Side-chain requirements of a nanobody modelled against an extradiol dioxygenase

The nanobody covered a surface of a Bacillaceae extradiol dioxygenase where several strands met an adjoining loop and a helix. The strands presented mostly aromatic and sulfur-containing side chains, the helix added a phenylalanine, and the loop carried both polar and acidic residues. All structures and outcomes here were computed, and every statement about binding rests on a predicted score for the interface, not on a measurement.

The target sequence was: MAFTSKNIFINLPVVDLEKSTNFFKELGFEINPQFSDETTSCMIISDHIYAMIMIEESFKGFSKKEIVNTTTSAEAIFCLSAESRDQVDKLVKKALTNGGKPYNDPLDHGFMYIWGFQDVDGHLWEVVYMYEDDEMNQQ

The starting nanobody was: EVQLVESGGGLVQPGGSLRLSCVGSGRTSSILKRGWYRQAPGQEPEFLARISRTGTTEYADSVKGRFTISRDLAKSTVYLQMDYLKPEDTAVYYCNALLAGVLYEAWGQGTQVTVSS

Modelled complex:
Amino acid sequence: MAFTSKNIFINLPVVDLEKSTNFFKELGFEINPQFSDETTSCMIISDHIYAMIMIEESFKGFSKKEIVNTTTSAEAIFCLSAESRDQVDKLVKKALTNGGKPYNDPLDHGFMYIWGFQDVDGHLWEVVYMYEDDEMNQQ
Amino acid sequence: EVQLVESGGGLVQPGGSLRLSCVGSGRTSSILKRGWYRQAPGQEPEFLARISRTGTTEYADSVKGRFTISRDLAKSTVYLQMDYLKPEDTAVYYCNALLAGVLYEAWGQGTQVTVSS
């Protein structure tokens, strides 16, 4: 029997918590104020999926490691599903106009549509829409 | 990995005062906020007061002006000063801690406060 888990709490370091929190709020993500303060914002991605963005001092205190330099290195790519091609475009365009940076070009693989961005701290995000069966037949 | 122990409960007459203490131990550096709740028999738990890592306080309307939350960082202790106590304040009082990074709450065992003549 394989291990399964109910929740994921992704902890990410940010340089300026207010700036990073506002960036994600502009993208439409909600913050759980009960689990947020001046050092940490609890970002709700979906039911059971959270990103805990926190000041670098707090992150180093938990991890006991140096923080990745996102200008020269990548730590991870966070890929989010979307409900439509239009939602992919709207989310990524919103990120790019609100302080995010280009990461790649939109790409249509026939079975999916994907596009990405860098957030204000250089963390890598992608947004993907998986086409429905009838959409794939017309491609 | 965070333990909380309340103390200072007891019997007090109406109009009296009590100070509750909540000593934290373990990985207290992971605590985001500390708070106090109470539960009377047959009632739902009620939020009373909360204090953040930076000292920002929040109070329920039902106790504002009568209860004061404070802390001693060196002792990892949070206090609830309760003044002008009324019979309706009779309950088990719990402290809790909200943890950073995991959306988890640690709870103490509770301390009984009884306001009675």

Residues were numbered sequentially along each chain, without an antibody numbering scheme. In the starting model, the binder's CDR3 lay across the target's strands and reached Phe35 in the loop and Phe62 in the helix. CDR1 met the target's loop through Leu32 and Lys33, and CDR2 faced the target's Glu38. A script chose the mutations, and each candidate was built on and compared with the best design so far, called the reference.

The first candidate carried V102Y in CDR3, and its predicted binding was greatly reduced. The binder's Val102 had rested against the target's Phe9, whereas the tyrosine variant could not be placed on the target with confidence. A rigid, bulky ring may have been hard to fit beside Phe9, although no reliable structure was available to show this.

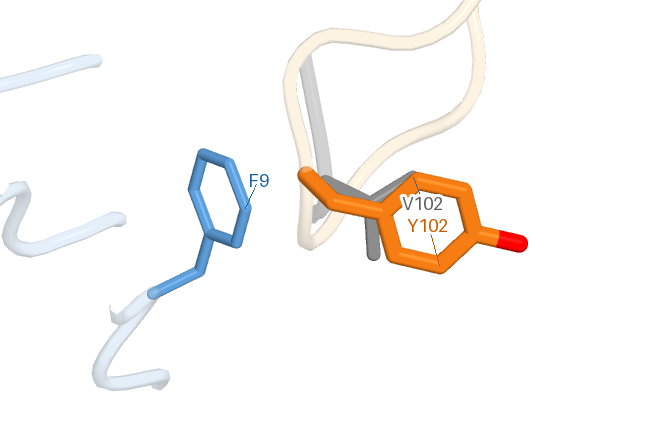
The V102Y mutation beside the target's Phe9, with the old side chain in gray, the new one in orange and the target in blue. In every panel, a dashed line is a polar contact in that particular model; only those that persist from model to model count as bonds in the text.

Y104F, also in CDR3, left predicted binding essentially unchanged. Tyrosine and phenylalanine both made only marginal contact with the target's Phe35, so the hydroxyl group that distinguished them appeared to contribute little.

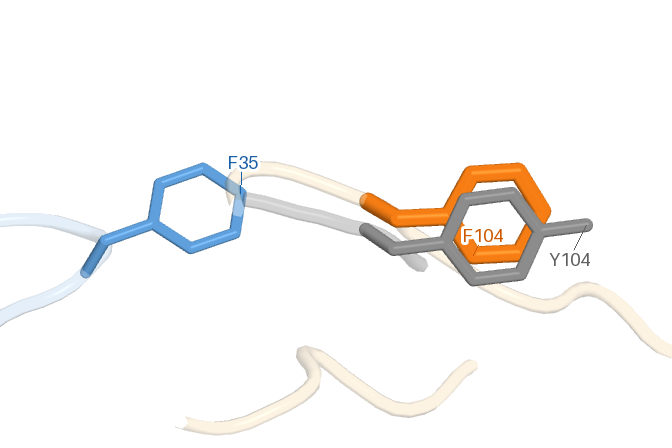
The binder's Y104F mutation with Phe35 of the target.

With T56S in CDR2, the modelled interaction was about as strong as before. Thr56 had only grazed the target's Glu38, and the serine formed a hydrogen bond to it. A hydroxyl is a natural partner for a carboxylate, but such bonds compete with water, which may explain why this one brought no advantage.

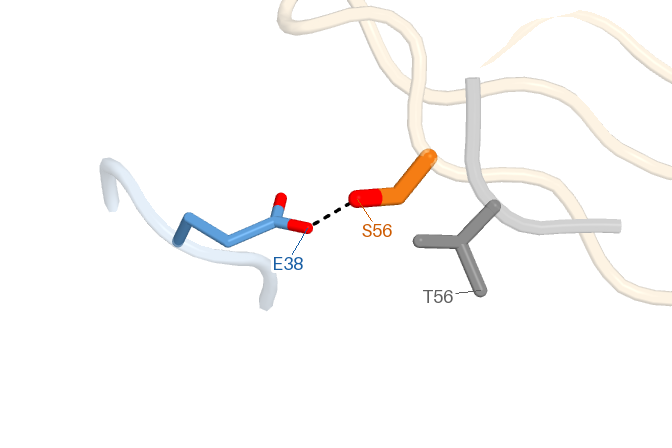
T56S shown with the target's Glu38.

L98W in CDR3 produced a candidate far less likely to bind, by the model. Leu98 had lain against Gln34 and Phe35 of the target's loop, and with tryptophan there was no dependable model of the complex. The large indole probably could not reproduce the fit of leucine against this loop.

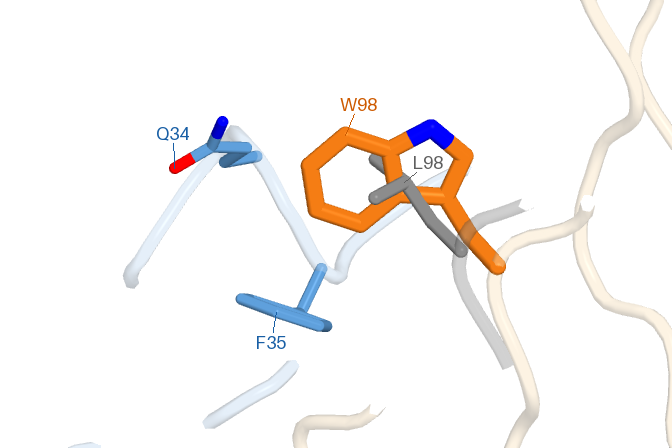
L98W alongside Gln34 and Phe35 of the target.

The E105Q candidate was level with the reference by the score. This CDR3 residue remained at the fringe of the target's Gln34 and Phe35 whether charged or neutral. The binder's Leu103 also lost its contact with the target's Cys42, at no evident cost.

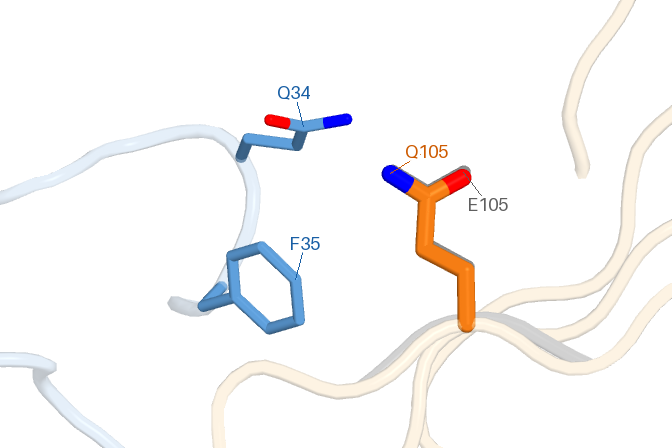
E105Q with the target residues Gln34 and Phe35.

L99M in CDR3 improved predicted binding, and this candidate replaced the starting design as the reference. Methionine, like the leucine before it, scarcely reached the target's Phe35, so the contacts did not explain the gain. An effect of the more flexible side chain on the shape of CDR3 was possible but unproven.

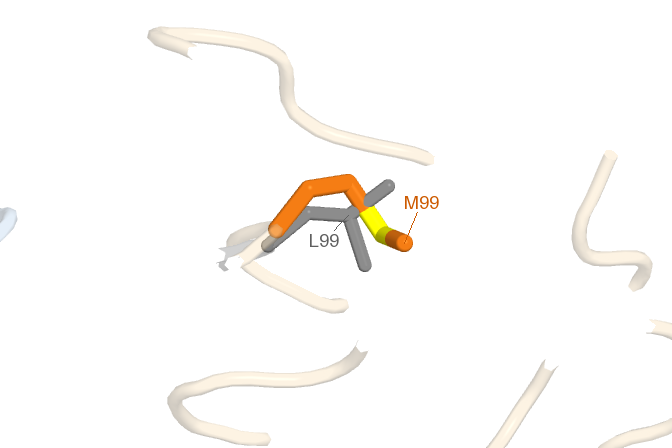
The L99M mutation, with no target residue near enough to be drawn.

When G101R was introduced into CDR3, the modelled interaction became stronger, and the mutation was carried forward. Gly101 had offered only a backbone hydrogen bond to the target's Asn11. Arginine preserved that bond, added one from its side chain, and lay against both Asn11 and Phe62. Its long aliphatic stem and polar tip plausibly suited a site where an amide sat near an aromatic ring.

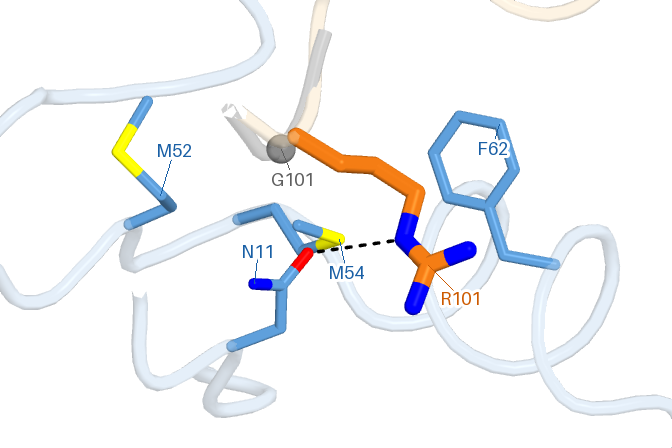
G101R among the target's Asn11, Met52, Met54 and Phe62.

The candidate with L103Y in CDR3 was inferior by the score. The binder's Leu103 had occupied a largely hydrophobic patch formed by the target's Phe9, Phe35, Cys42, Tyr50 and Met52. Tyrosine kept the aromatic neighbours and reached the target's Asn32, with which it formed a hydrogen bond, but it lost Cys42 and Met52. The patch seemed to accommodate a large, polar-tipped ring less well than an aliphatic side chain, and the new bond did not compensate.

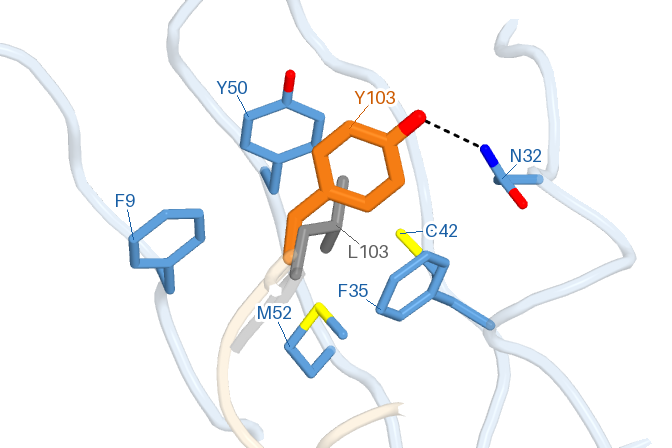
L103Y with Phe9, Asn32, Phe35, Cys42, Tyr50 and Met52 of the target.

Combining L32R in CDR1 with R101H in CDR3 reduced predicted binding sharply. The binder's Leu32 had lain along Phe35, Ser36 and Asp37 of the target, while Arg101 had engaged Asn11 and Phe62. No trustworthy arrangement emerged for the double mutant. Arginine may have disturbed packing against the loop, or the shorter histidine may have lacked the necessary reach, but neither was tested alone.

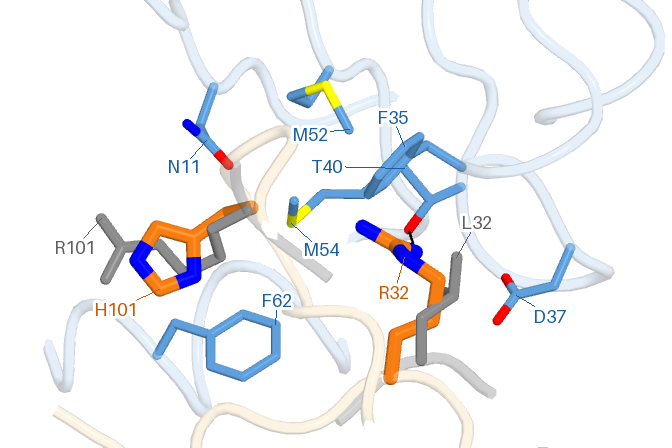
L32R and R101H with the target's Asn11, Phe35, Asp37, Thr40, Met52, Met54 and Phe62.

S52N in CDR2 together with L103P in CDR3 gave a candidate that was superior by the score and became the reference. The binder's Ser52 had hydrogen bonded to the target's Glu38, and asparagine extended this bonding to Asp37. Proline retained contact with the target's Phe9, Phe35 and Tyr50 while giving up Cys42 and Met52, and the binder's Leu32 no longer met the target's Ser36. The amide may have complemented the acidic loop better, and proline may have stiffened CDR3, but their contributions could not be separated. Since proline lost the same neighbours as tyrosine had, that loss alone was unlikely to account for the tyrosine result.

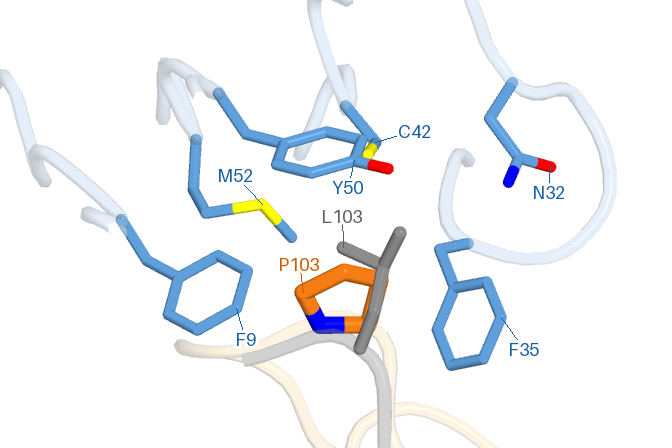
L103P shown with the target's Phe9, Asn32, Phe35, Cys42, Tyr50 and Met52.

A100F in CDR3 weakened the modelled interaction. Ala100 had sat against the target's Phe62, and phenylalanine kept that contact while also reaching Thr40. The added contact did not explain the decline, though the larger ring may have crowded a space that a methyl group already filled adequately.

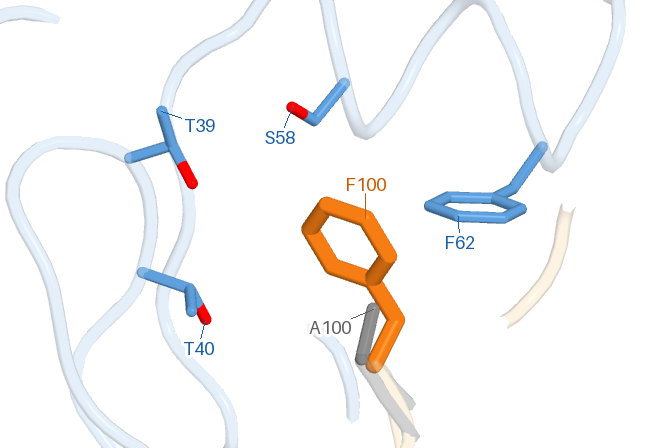
A100F near Thr39, Thr40, Ser58 and Phe62 of the target.

For V102R, predicted binding was effectively the same as that of the reference. Arginine leaned on the target's Phe9 as valine had, and the binder's Pro103 gained contact with the target's Cys42. Size alone therefore seemed not to explain the earlier tyrosine result. A flexible chain might adapt where a ring could not, although the two were tested on different references.

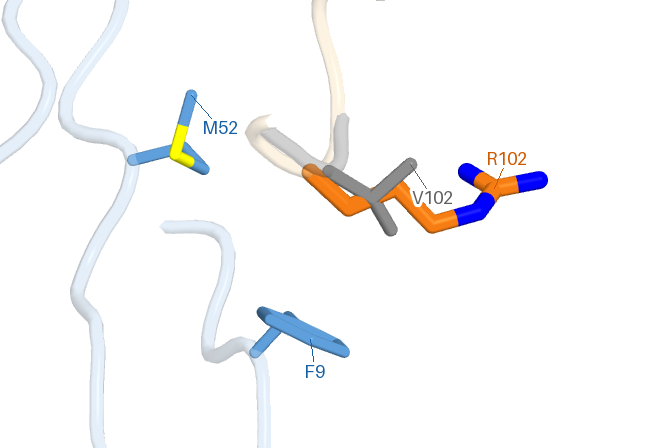
V102R with the target's Phe9 and Met52.

Pairing S30D in CDR1 with V102R likewise made no appreciable difference to the score. Ser30 by now only brushed the target's Phe62, and aspartate did the same. Arg102 again met the target's Phe9, and Pro103 again reached Cys42. As V102R alone had been neutral, the added negative charge appeared to matter little at this peripheral position.

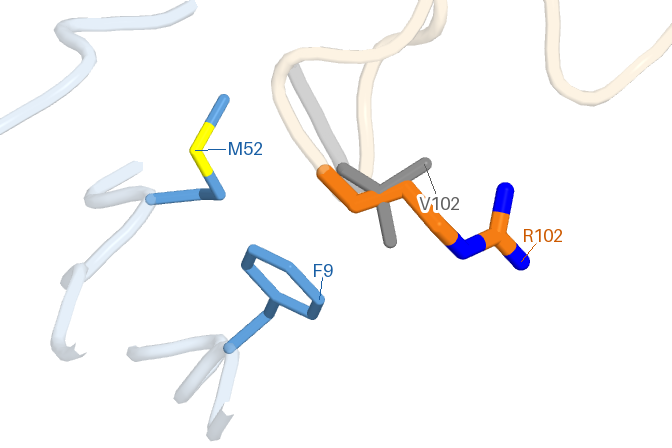
The V102R mutation of this pair, beside Phe9 and Met52 of the target.

The L98P candidate was much less likely to bind, according to the model. Proline kept the target's Phe35 but lost Gln34, and the changes spread well beyond it. The binder's Leu32 came away from the target's Phe35 and Asp37, and its Asn52 lost the hydrogen bond to Asp37. Meanwhile, the binder's Arg27 met the target's Phe62, Arg53 met Asp37, and Glu105 hydrogen bonded to Gln34. This pattern suggested that the nanobody had shifted, with the new contacts failing to replace the old.

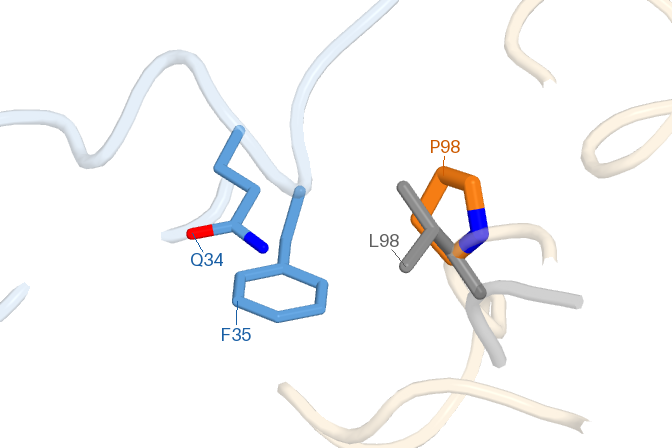
L98P with Gln34 and Phe35 of the target.

Y104F, retested on the current reference, again left the modelled interaction about the same. The binder's Tyr104 now lay against the target's Phe9, and phenylalanine preserved that packing, consistent with the ring providing the contact and the hydroxyl being dispensable.

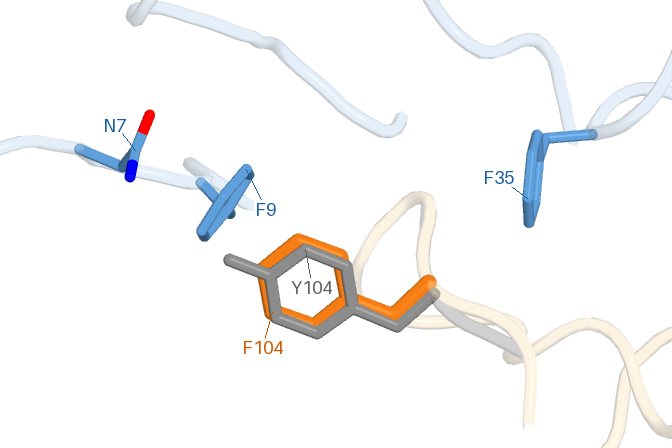
Y104F with the target's Asn7, Phe9 and Phe35.

With L98F, predicted binding was reduced. Phenylalanine contacted the target's Gln34 and Phe35 just as leucine had, and the binder's Leu32 regained the target's Ser36, so the contacts offered no clear cause. Taken with tryptophan and proline, the result suggested that this site depended on the particular shape of leucine, since hydrophobicity alone was not enough.

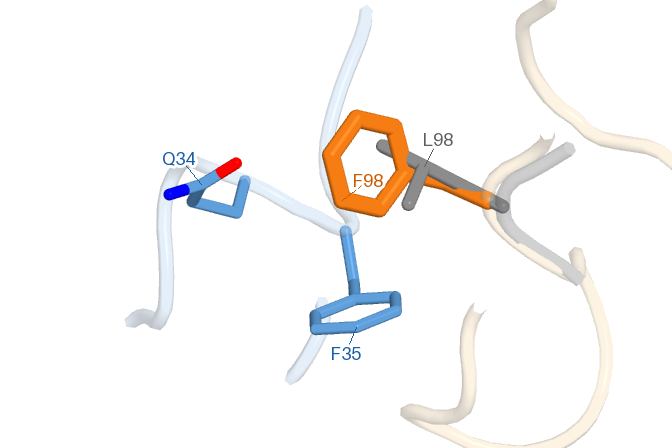
L98F beside the target's Gln34 and Phe35.

The best design overall carried S52N, L99M, G101R and L103P. It was far superior to the starting nanobody by the score, and its interface was predicted with confidence.

Its sequence was: EVQLVESGGGLVQPGGSLRLSCVGSGRTSSILKRGWYRQAPGQEPEFLARINRTGTTEYADSVKGRFTISRDLAKSTVYLQMDYLKPEDTAVYYCNALMARVPYEAWGQGTQVTVSS

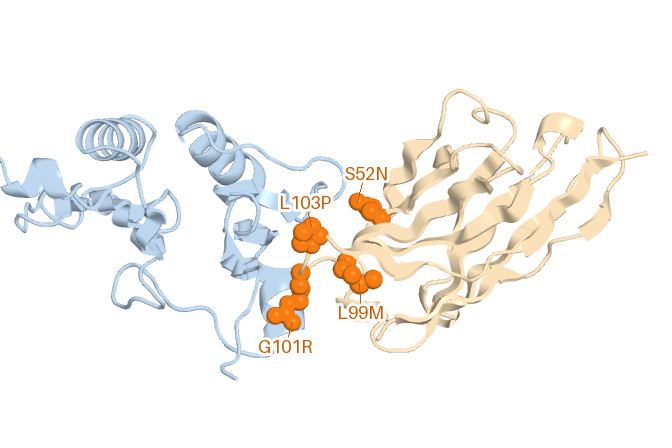
The final complex, with the target in pale blue, the binder in pale orange and the side chains that differ from the start as orange spheres.

Against this target, the predictions favored a CDR3 closely fitted to the aromatic surface. They preferred leucine at binder position 98 against the target's Gln34 and Phe35, a small residue at 100 against Phe62, and arginine at 101 to engage Asn11 and Phe62. Methionine was favored at 99 despite little direct contact. The target's Phe9 accepted valine or arginine at 102 and either tyrosine or phenylalanine at 104. At 103, a compact nonpolar residue suited the patch of Phe9, Phe35 and Tyr50, with proline favored in combination with Asn52.

Along the target's loop, the favored design presented hydrogen-bond donors to the acidic residues, with the binder's Asn52 reaching Asp37 and Glu38, and Thr54 and Thr56 reaching Glu38. It retained Leu32 against the target's Phe35 and Asp37, and Lys33 against the backbone of Gln34 and Ser36. The changes tried at binder positions 30, 56 and 105 were tolerated without predicted benefit. The predictions disfavored proline at 98, the pairing of L32R with R101H, and the aromatic side chains tried at 98, 100, 102 and 103, even though the target surface was itself rich in aromatic rings.